# Fitting an antibody to a charged helix and a nonpolar sheet

A site that places charged side chains beside nonpolar ones poses a chemical problem. A binder must cover the nonpolar surface to exclude water, yet find partners for any charged or polar groups it buries along the way. The putative regulatory protein DBX63_05955, from the Terrabacteria group, presented such a site: a helix rich in arginine and glutamate, next to strands bearing isoleucine, valine and methionine.

Target sequence: MAVRLVNVGFGNVVAASRIIAIVAPDSAPAKRVVQEARERSRLIDASHGRRTRAVVVMDSMHVVLSALQPETLAGRVAAETD

Starting antibody Fv: VH: QVQLVQSGAEVKKPGSSVKVSCKASGYTFTNRDIHWVRQAPGQGLEWMGWIDPDDGKTQYNEKFKGRVTITADKSTSTAYMELSSLRSEDTAVYYCARDGFLENYWGQGTTVTVSS VL: DIQMTQSPSSLSASVGDRVTITCKASQNVIIFVAWYQQKPGKAPKSLISSAFYLVSGVPSRFSGSGSGTDFTLTISSLQPEDFATYFCQQDYSNPWTFGQGTKVEIK

The predicted pose of the binder on its target:
């Protein structure tokens, strides 16, 4: 079974099957998720200085900051690759 | 080690106010929000509100409209919850809690009894 | 507000039994559900966060699962110290909301 990759912006990719949540940066959990990932050295900034539009939570508890909108990322995750 | 230590039990008359303190240690106080939750005898847990200690922003449960004030003092790493116009149904154990992604940490609780 | 509905309200079980408690959210909370143990006169003790993360120091007989609206706490082999009330909580949105609790009694 091939590993399907999702572009989270600026050529950064993650495994689609390993994403467990995508939340808006202004949502209640976003602040604490990002802060804890930073404290544990598990924060990946893929925004390249642009405004963060999505906070992506991986099953490894790594957190990816993306300048892509949540619906864009969700669409990419939902894309069929069978 | 994250610790939240609350002030002692209080007995209050209806119509008065109570102010409960929550002293935090073991982490950077301004990095995490403090929530207040109460539990009336034999009842479930009820969220009262939160404060961001960094900028003082708060949000309150509409149920308590105007009766609850949550504050934080950065210099002492202490959060406070004040509940005014006390009624007998405000008798409860009051908890502070620091939120987190991998664990919410709770204070030991403060019993407030409102009786005439 | 997001309602958390827990079942059962209470149960009795023997030491060594597998116990399952469920919690249903009225709206999608993704993975943002925590489970707590509470004994009389004590603050809630964290067991599980983010649906499945076992809090440090919690025995491995406790596990959590689920996403979206349906969540489960499992105790694989009930021990005498596990009699308590168990609550689910969503922290996806404010206000925090809690299940009504499940009282677990040891036979």
């Amino acid at each position: 079974m091939a590993v399907r990759l999702v572009n989270v912006g600026f050529g950064n990719v993650v495994a689609a099957s390993r994403i467990i949540a995508i939340v808006a940066p202004d949502s209640a959990p976003a602040k604490r998720v990002v802060q804890e990932a930073r404290e544990r050295s598990r924060l990946i900034d893929a925004s390249h200085g642009r405004r963060t539009r999505a906070v992506v939570v991986m099953d490894s508890m790594h957190v990816v900051l993306s300048a892509l909108q949540p619906e864009t990322l969700a669409g990419r995750v939902a894309a069929e690759t069978d | 080690q994250v610790q939240l230590v609350q002030s002692g039990a209080e007995v209050k008359k209806p119509g008065s106010s109570v102010k409960v303190s929550c002293k935090a240690s073991g982490y950077t106080f301004t990095n995490r929000d403090i929530h207040w939750v109460r539990q009336a005898p034999g009842q479930g847990l009820e969220w009262m509100g939160w404060i961001d200690p960094d900028d003082g922003k708060t949000q309150y449960n509409e149920k308590f409209k105007g009766r609850v004030t949550i504050t934080a003092d950065k210099s002492t790493s202490t959060a406070y919850m004040e509940l005014s116009s006390l009624r007998s149904e405000d008798t409860a154990v009051y908890y502070c809690a620091r939120d987190g992604f991998l664990e919410n940490y709770w204070g030991q609780g403060t019993t407030v009894t409102v009786s005439s | 507000d997001i309602q958390m509905t827990q079942s059962p309200s209470s149960l009795s079980a023997s030491v060594g039994d597998r116990v399952t408690i469920t919690c249903k959210a009225s709206q999608n909370v993704i993975i943002f559900v925590a489970w707590y143990q509470q004994k009389p006169g004590k603050a809630p003790k964290s067991l599980i966060s983010s649906a499945f993360y076992l809090v440090s120091g919690v025995p491995s007989r406790f596990s959590g699962s689920g996403s979206g609206t349906d969540f489960t706490l499992t105790i694989s082999s009930l021990q005498p110290e596990d009699f308590a009330t168990y609550f689910c909580q969503q922290d996806y949105s404010n206000p925090w909301t809690f299940g009504q609790g499940t009282k677990v009694e040891i036979k």

Residues are numbered sequentially along each chain, not by an antibody numbering scheme. Every structure and binding outcome described here was computed rather than measured. Each variant was compared with the parent sequence, meaning the best design up to that point.

## The loops around the charged helix

The modeled complex suggested that heavy-chain D52I and G100I together greatly loosened binding. In the parent sequence, heavy-chain D52 formed a salt bridge with target K31, and the backbone of heavy-chain G100 hydrogen-bonded to target R32. The variant could not be placed reliably on the target, so its contacts were unknown. Lost charge pairing and crowding in CDR-H3 were both plausible causes, and neither edit was kept.

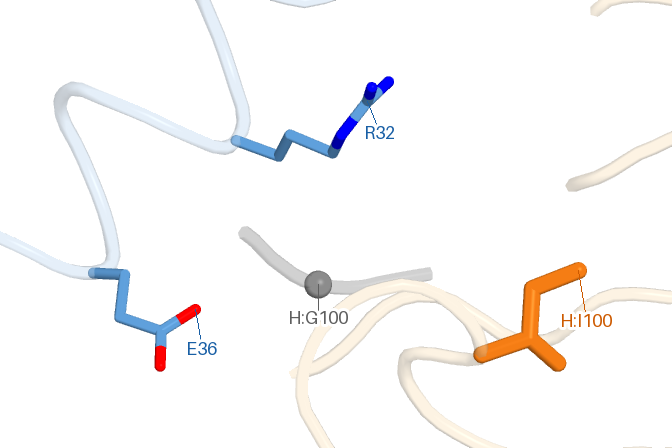
Heavy-chain G100I, laid onto the parent's pose near target R32 and E36, with the old side chain gray, the new one orange and target residues blue. Throughout, dashed lines are the polar contacts of just the one model drawn; the text goes by what most predictions agree on, which may be fewer bonds.

For this binder, light-chain S93G was predicted to be roughly binding-neutral. The CDR-L3 serine only grazed target A28, and glycine made no lasting contact, so there was apparently little to lose. The parent sequence was retained.

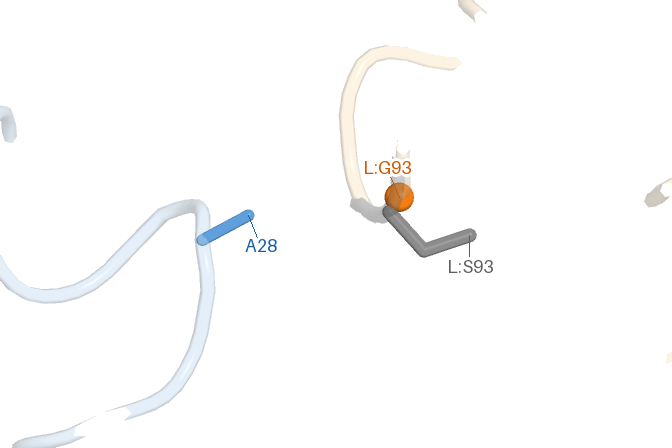
Light-chain S93G beside target A28.

Light-chain D91G weakened the predicted interaction and was discarded. The CDR-L3 aspartate had rested against target R32, forming a salt bridge and a backbone hydrogen bond. Glycine preserved only the backbone bond, which suggested that the acidic side chain helped hold the arginine.

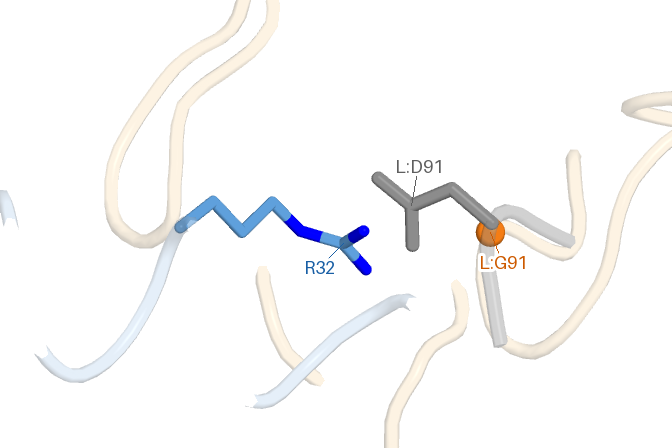
Light-chain D91G beside target R32.

Given heavy-chain R32V and light-chain I31T, the variant was expected to fall far short of the parent sequence. Heavy-chain R32 had formed salt bridges with target E36 and E39, while light-chain I31 covered target I20 and A21. No dependable binding geometry emerged. The pair removed a charge facing the helix and added polarity facing the strands, and either could have been responsible. Both edits were dropped.

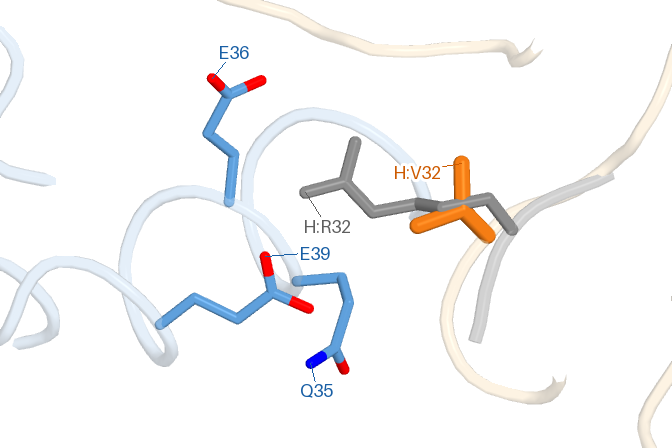
Heavy-chain R32V with target Q35, E36 and E39.

## Where the strands meet the helix

With light-chain Y53F and V55A, predicted binding went up, and this variant became the parent sequence. In CDR-L2, Y53 had made no stable contact, whereas F53 settled against target I20, V57 and M61. Light-chain position 55 lacked lasting contact before and after. Elsewhere, heavy-chain D99 gained a salt bridge with target R32, and heavy-chain F101 exchanged target M61 for V63. Removing the tyrosine hydroxyl may have made the ring easier to bury among nonpolar residues, although an indirect contribution from V55A could not be excluded.

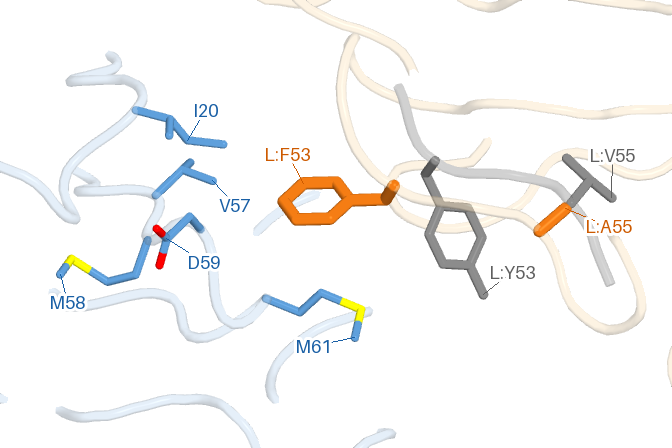
Light-chain Y53F and V55A with target I20, V57, M58, D59 and M61.

When heavy-chain G100N was introduced, the computed verdict was impairment, so glycine stayed. Asparagine lost the backbone hydrogen bond to target R32 and only brushed that residue and E36. Neighboring heavy-chain F101 and L102 also lost their backbone bonds to target E36. Glycine permits conformations that are difficult for most residues, and CDR-H3 may have needed that freedom, or simply the space.

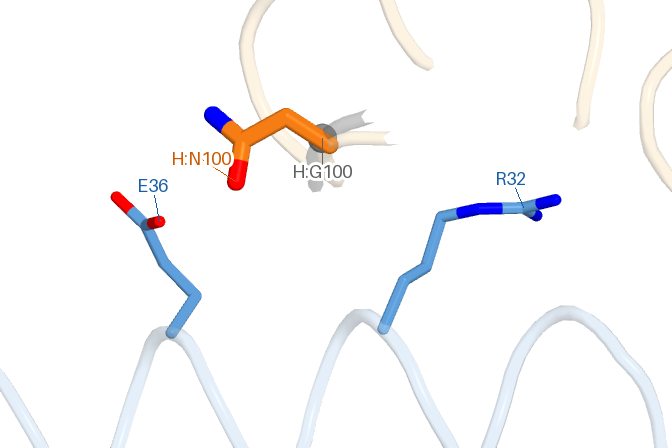
Heavy-chain G100N near target R32 and E36.

The modeled complex indicated that heavy-chain E103Y loosened binding sharply, and the edit was rejected. The CDR-H3 glutamate had formed a salt bridge with target R40, whereas tyrosine merely skimmed target E36 and R40. A neutral ring apparently could not replace the acid, and contacts lost as far away as target I20 suggested a wider disturbance.

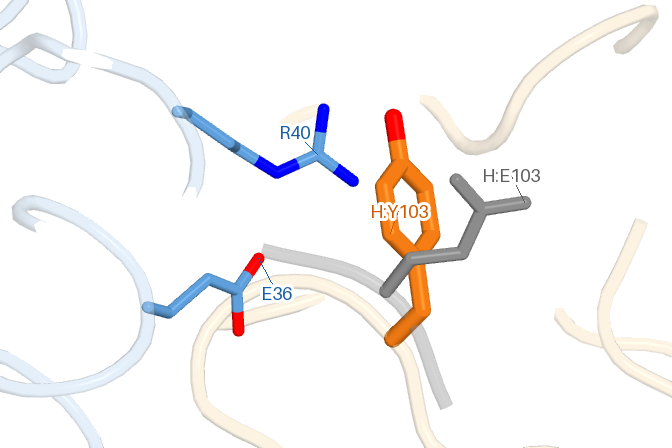
Heavy-chain E103Y near target E36 and R40.

Light-chain F53K was predicted to hinder binding and was not kept. Lysine retained none of the ring's contacts with target I20, V57 and M61. Burying a charge without a partner is costly, so this nonpolar patch probably offered lysine little reason to leave the water.

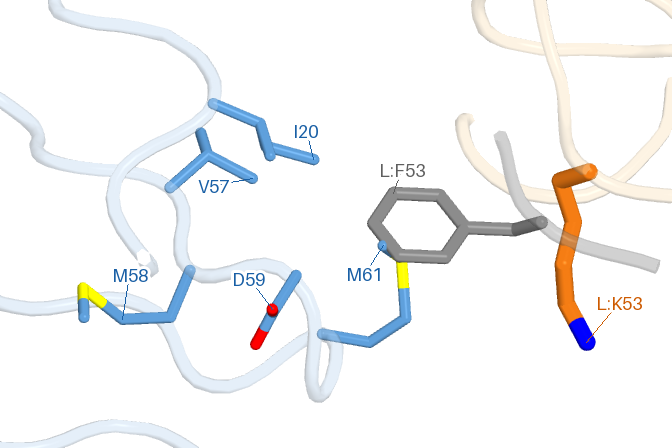
Light-chain F53K with target I20, V57, M58, D59 and M61.

Together, heavy-chain F101Y and light-chain I31P greatly weakened the modeled interaction, and both were discarded. Tyrosine kept the phenylalanine's contacts with target V33, E36 and V57, while trading V63 for M61. Proline still lay against target I20 and A21. These modest local changes did not explain so large a loss. However, heavy-chain D99 and G100 lost their bonds to target R32, hinting that the added hydroxyl or the constrained proline backbone had shifted the fit.

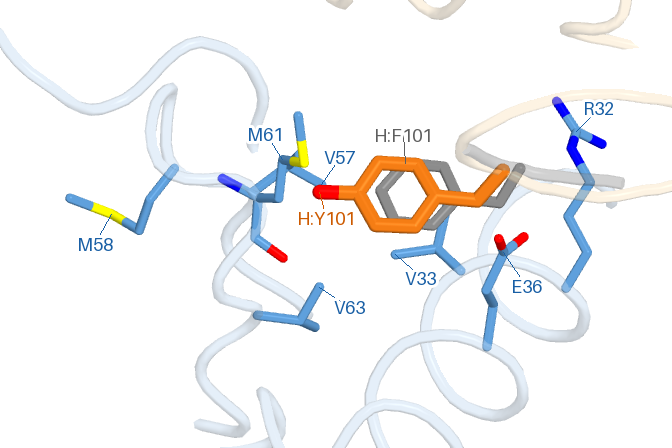
Heavy-chain F101Y among target V33, E36, V57, M61 and V63.

## Around target R32

With light-chain D91E and Y92A, the variant was expected to bind less well than the parent sequence and was set aside. Glutamate still touched target R32 and kept the backbone hydrogen bond, but the salt bridge disappeared. Alanine only grazed target A28 and P29, where tyrosine had rested on the proline. Conserving a charge thus did not conserve its pairing, although the missing ring might equally have caused the decline.

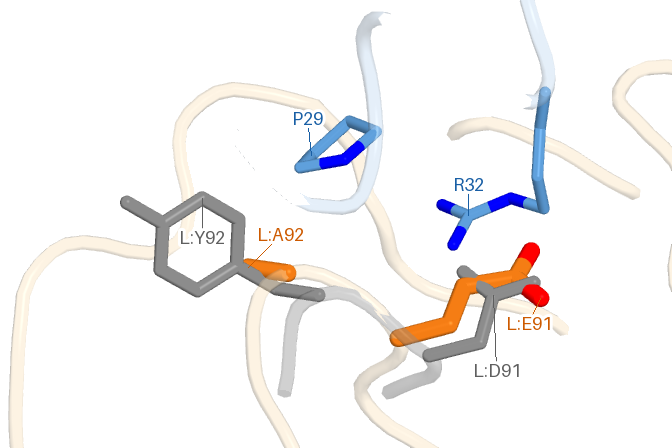
Light-chain D91E and Y92A with target P29 and R32.

Predicted binding went down steeply with heavy-chain R32K and G100L, and neither was retained. The original arginine had paired with target E39, and the glycine backbone with target R32. The variant's position was too uncertain to assign contacts. The earlier asparagine result made the loss of glycine a reasonable suspect, without clearing the lysine.

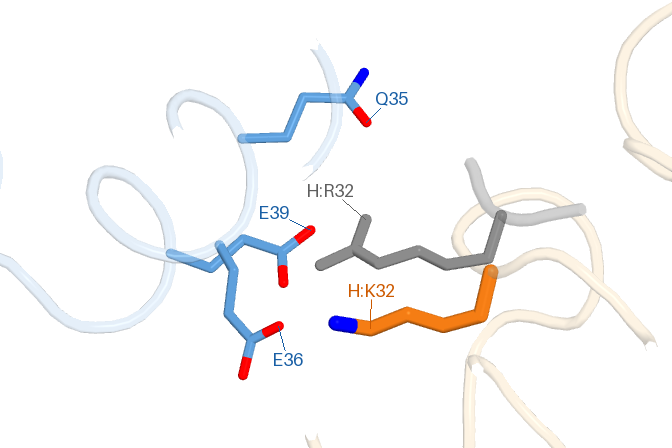
Heavy-chain R32K, laid onto the parent's pose near target Q35, E36 and E39.

For heavy-chain G100Y alone, the computed verdict was severe impairment. Tyrosine lay against target E36 and hydrogen-bonded to target R40, but the backbone bond to target R32 vanished, as did contacts from other binder residues to target V33 and V63. The new interactions apparently could not repay the cost of fitting a large side chain here. Glycine again stayed.

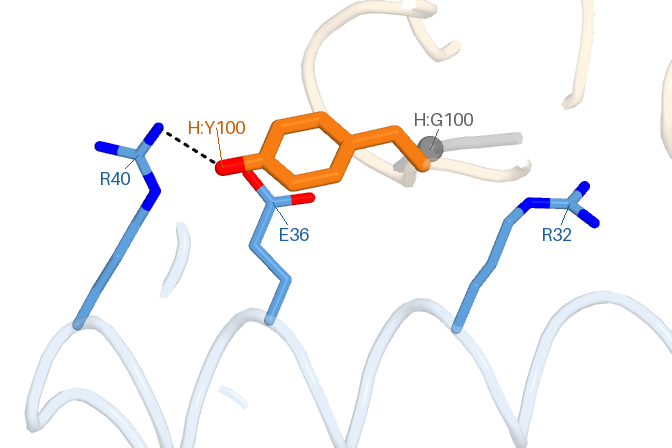
Heavy-chain G100Y with target R32, E36 and R40.

## The nonpolar face of the strands

The model suggested that light-chain I30G loosened binding greatly, and it was dropped. The CDR-L1 isoleucine had touched target A21 and V23 only lightly, so the loss of those contacts hardly explained the size of the effect. Light-chain F53 also left target I20, and heavy-chain G100 lost its bond to target R32. Isoleucine may have supported a loop shape on which other contacts depended.

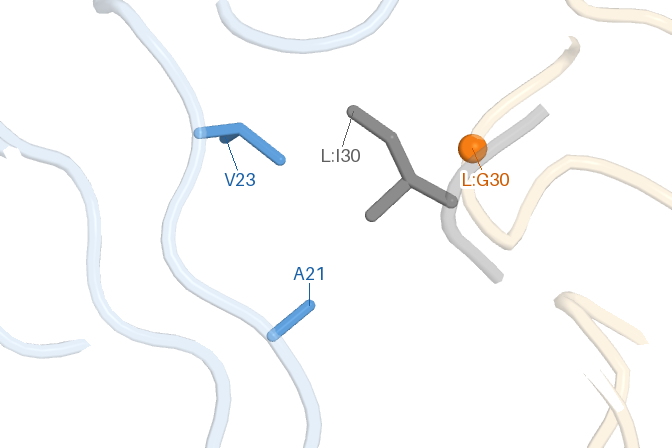
Light-chain I30G near target A21 and V23.

Heavy-chain F101M was predicted to hinder binding severely and was rejected. Methionine preserved the contacts with target V33 and E36 on the helix, but no longer reached V57 and V63 on the strands. Hydrophobicity alone seemed insufficient, and spanning both surfaces probably called for the broad, rigid phenyl ring.

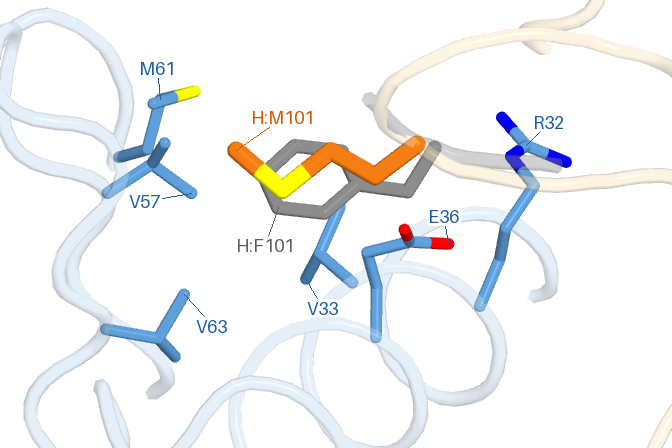
Heavy-chain F101M among target V33, E36, V57, M61 and V63.

Light-chain F53N weakened the computed interaction, so phenylalanine remained. Asparagine gave up target I20 and V57 and scarcely reached M61. Like lysine, it appeared to be a poor match for a patch that a nonpolar ring could cover.

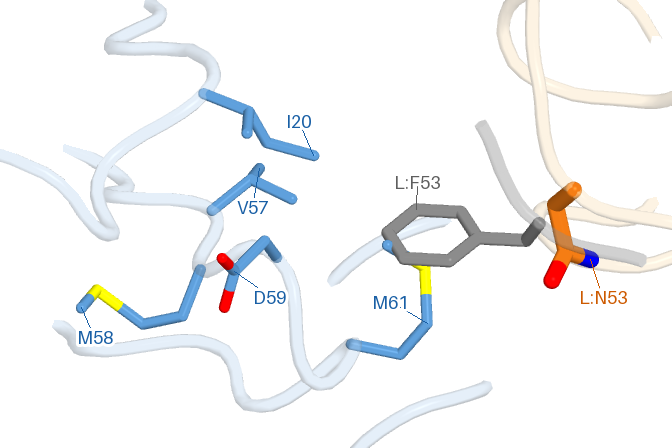
Light-chain F53N with target I20, V57, M58, D59 and M61.

Given heavy-chain R98G and light-chain F53Q, the variant was expected to trail the parent sequence by a wide margin and was discarded. Glutamine kept only target M61 from the ring's contacts, while glycine lost the arginine's glancing contact with target E36. Poorer coverage of the strands and greater flexibility at the base of CDR-H3 could both have contributed.

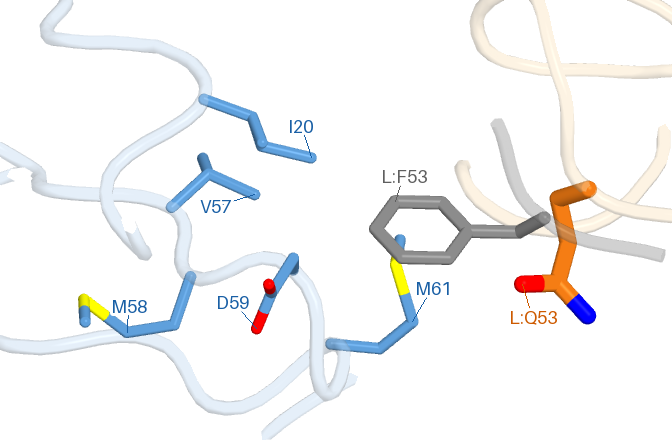
Light-chain F53Q with target I20, V57, M58, D59 and M61.

## The heavy chain along the helix

With heavy-chain R32Y, predicted binding rose, and the edit entered the parent sequence. The CDR-H1 arginine had formed a salt bridge with target E39. Tyrosine instead lay along target Q35, E36 and E39, hydrogen-bonding to E39 and to the backbone of E36. Heavy-chain R98 also gained a salt bridge with target E36. Even charged side chains have nonpolar stems, and covering them while supplying hydrogen bonds apparently outweighed the original charge pair.

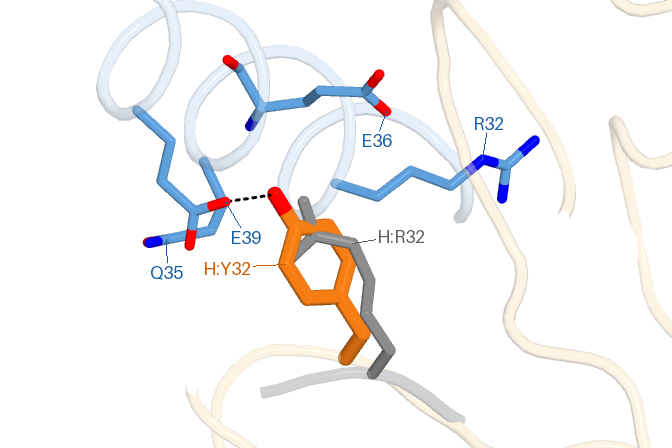
Heavy-chain R32Y with target R32, Q35, E36 and E39.

When heavy-chain I34M and D99N were introduced, the predicted verdict was improvement, and both were kept. Neither residue at CDR-H1 position 34 made lasting contact with the target. In CDR-H3, asparagine gave up the aspartate's salt bridge and only brushed target R32. Meanwhile, heavy-chain Y32 reached target R32 and heavy-chain F101 regained target M61, although light-chain F53 left target V57. These contacts did not clearly explain the gain, and neither edit could be credited alone.

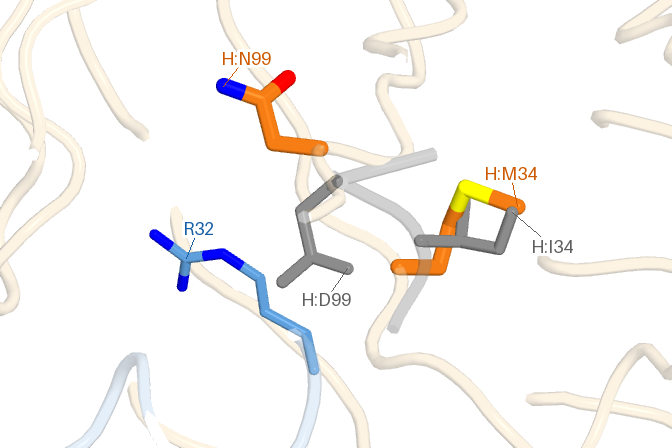
Heavy-chain D99N and I34M with target R32.

## The whole interface

This last variant was the best overall and was predicted to bind far better than the starting design, with a confidently modeled interface. It carried heavy-chain R32Y, I34M and D99N, together with light-chain Y53F and V55A.

Final sequence: VH: QVQLVQSGAEVKKPGSSVKVSCKASGYTFTNYDMHWVRQAPGQGLEWMGWIDPDDGKTQYNEKFKGRVTITADKSTSTAYMELSSLRSEDTAVYYCARNGFLENYWGQGTTVTVSS VL: DIQMTQSPSSLSASVGDRVTITCKASQNVIIFVAWYQQKPGKAPKSLISSAFFLASGVPSRFSGSGSGTDFTLTISSLQPEDFATYFCQQDYSNPWTFGQGTKVEIK

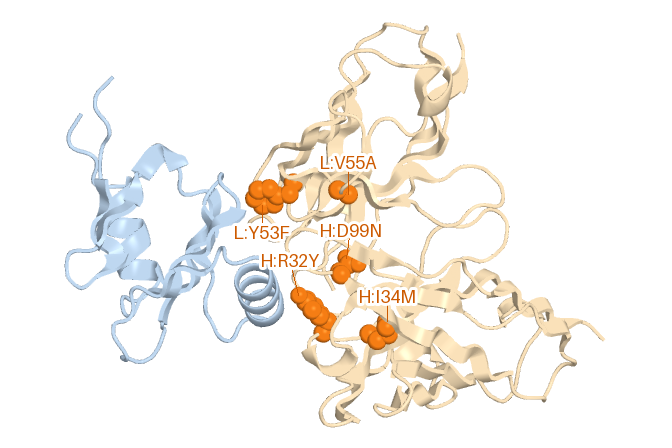
The final complex, with the target pale blue, the binder pale orange and side chains that differ from the start shown as orange spheres.

Over the target's strands, the predictions favored nonpolar side chains of a suitable shape. Heavy-chain F101 bridged helix and sheet, light-chain F53 covered target I20 and M61, and light-chain I30, I31, F32 and F52 extended the nonpolar surface. Along the helix, they favored tyrosine at heavy-chain 32, aspartate at light-chain 91 to pair with target R32, and glycine at heavy-chain 100, where the CDR-H3 backbone bonded to the target. Glutamate was preferred to tyrosine at heavy-chain 103, although its salt bridge was absent from the final model. Heavy-chain D52 paired with target K31 and light-chain Y92 covered target P29, but neither was tested alone.

The predictions argued against adding a side chain at heavy-chain 100, replacing the ring at heavy-chain 101 with a flexible chain, placing lysine or an amide at light-chain 53, or reducing light-chain 30 or 91 to glycine. Overall, they favored a binder that covered the nonpolar sheet, preserved close backbone contact with the helix and used salt bridges selectively.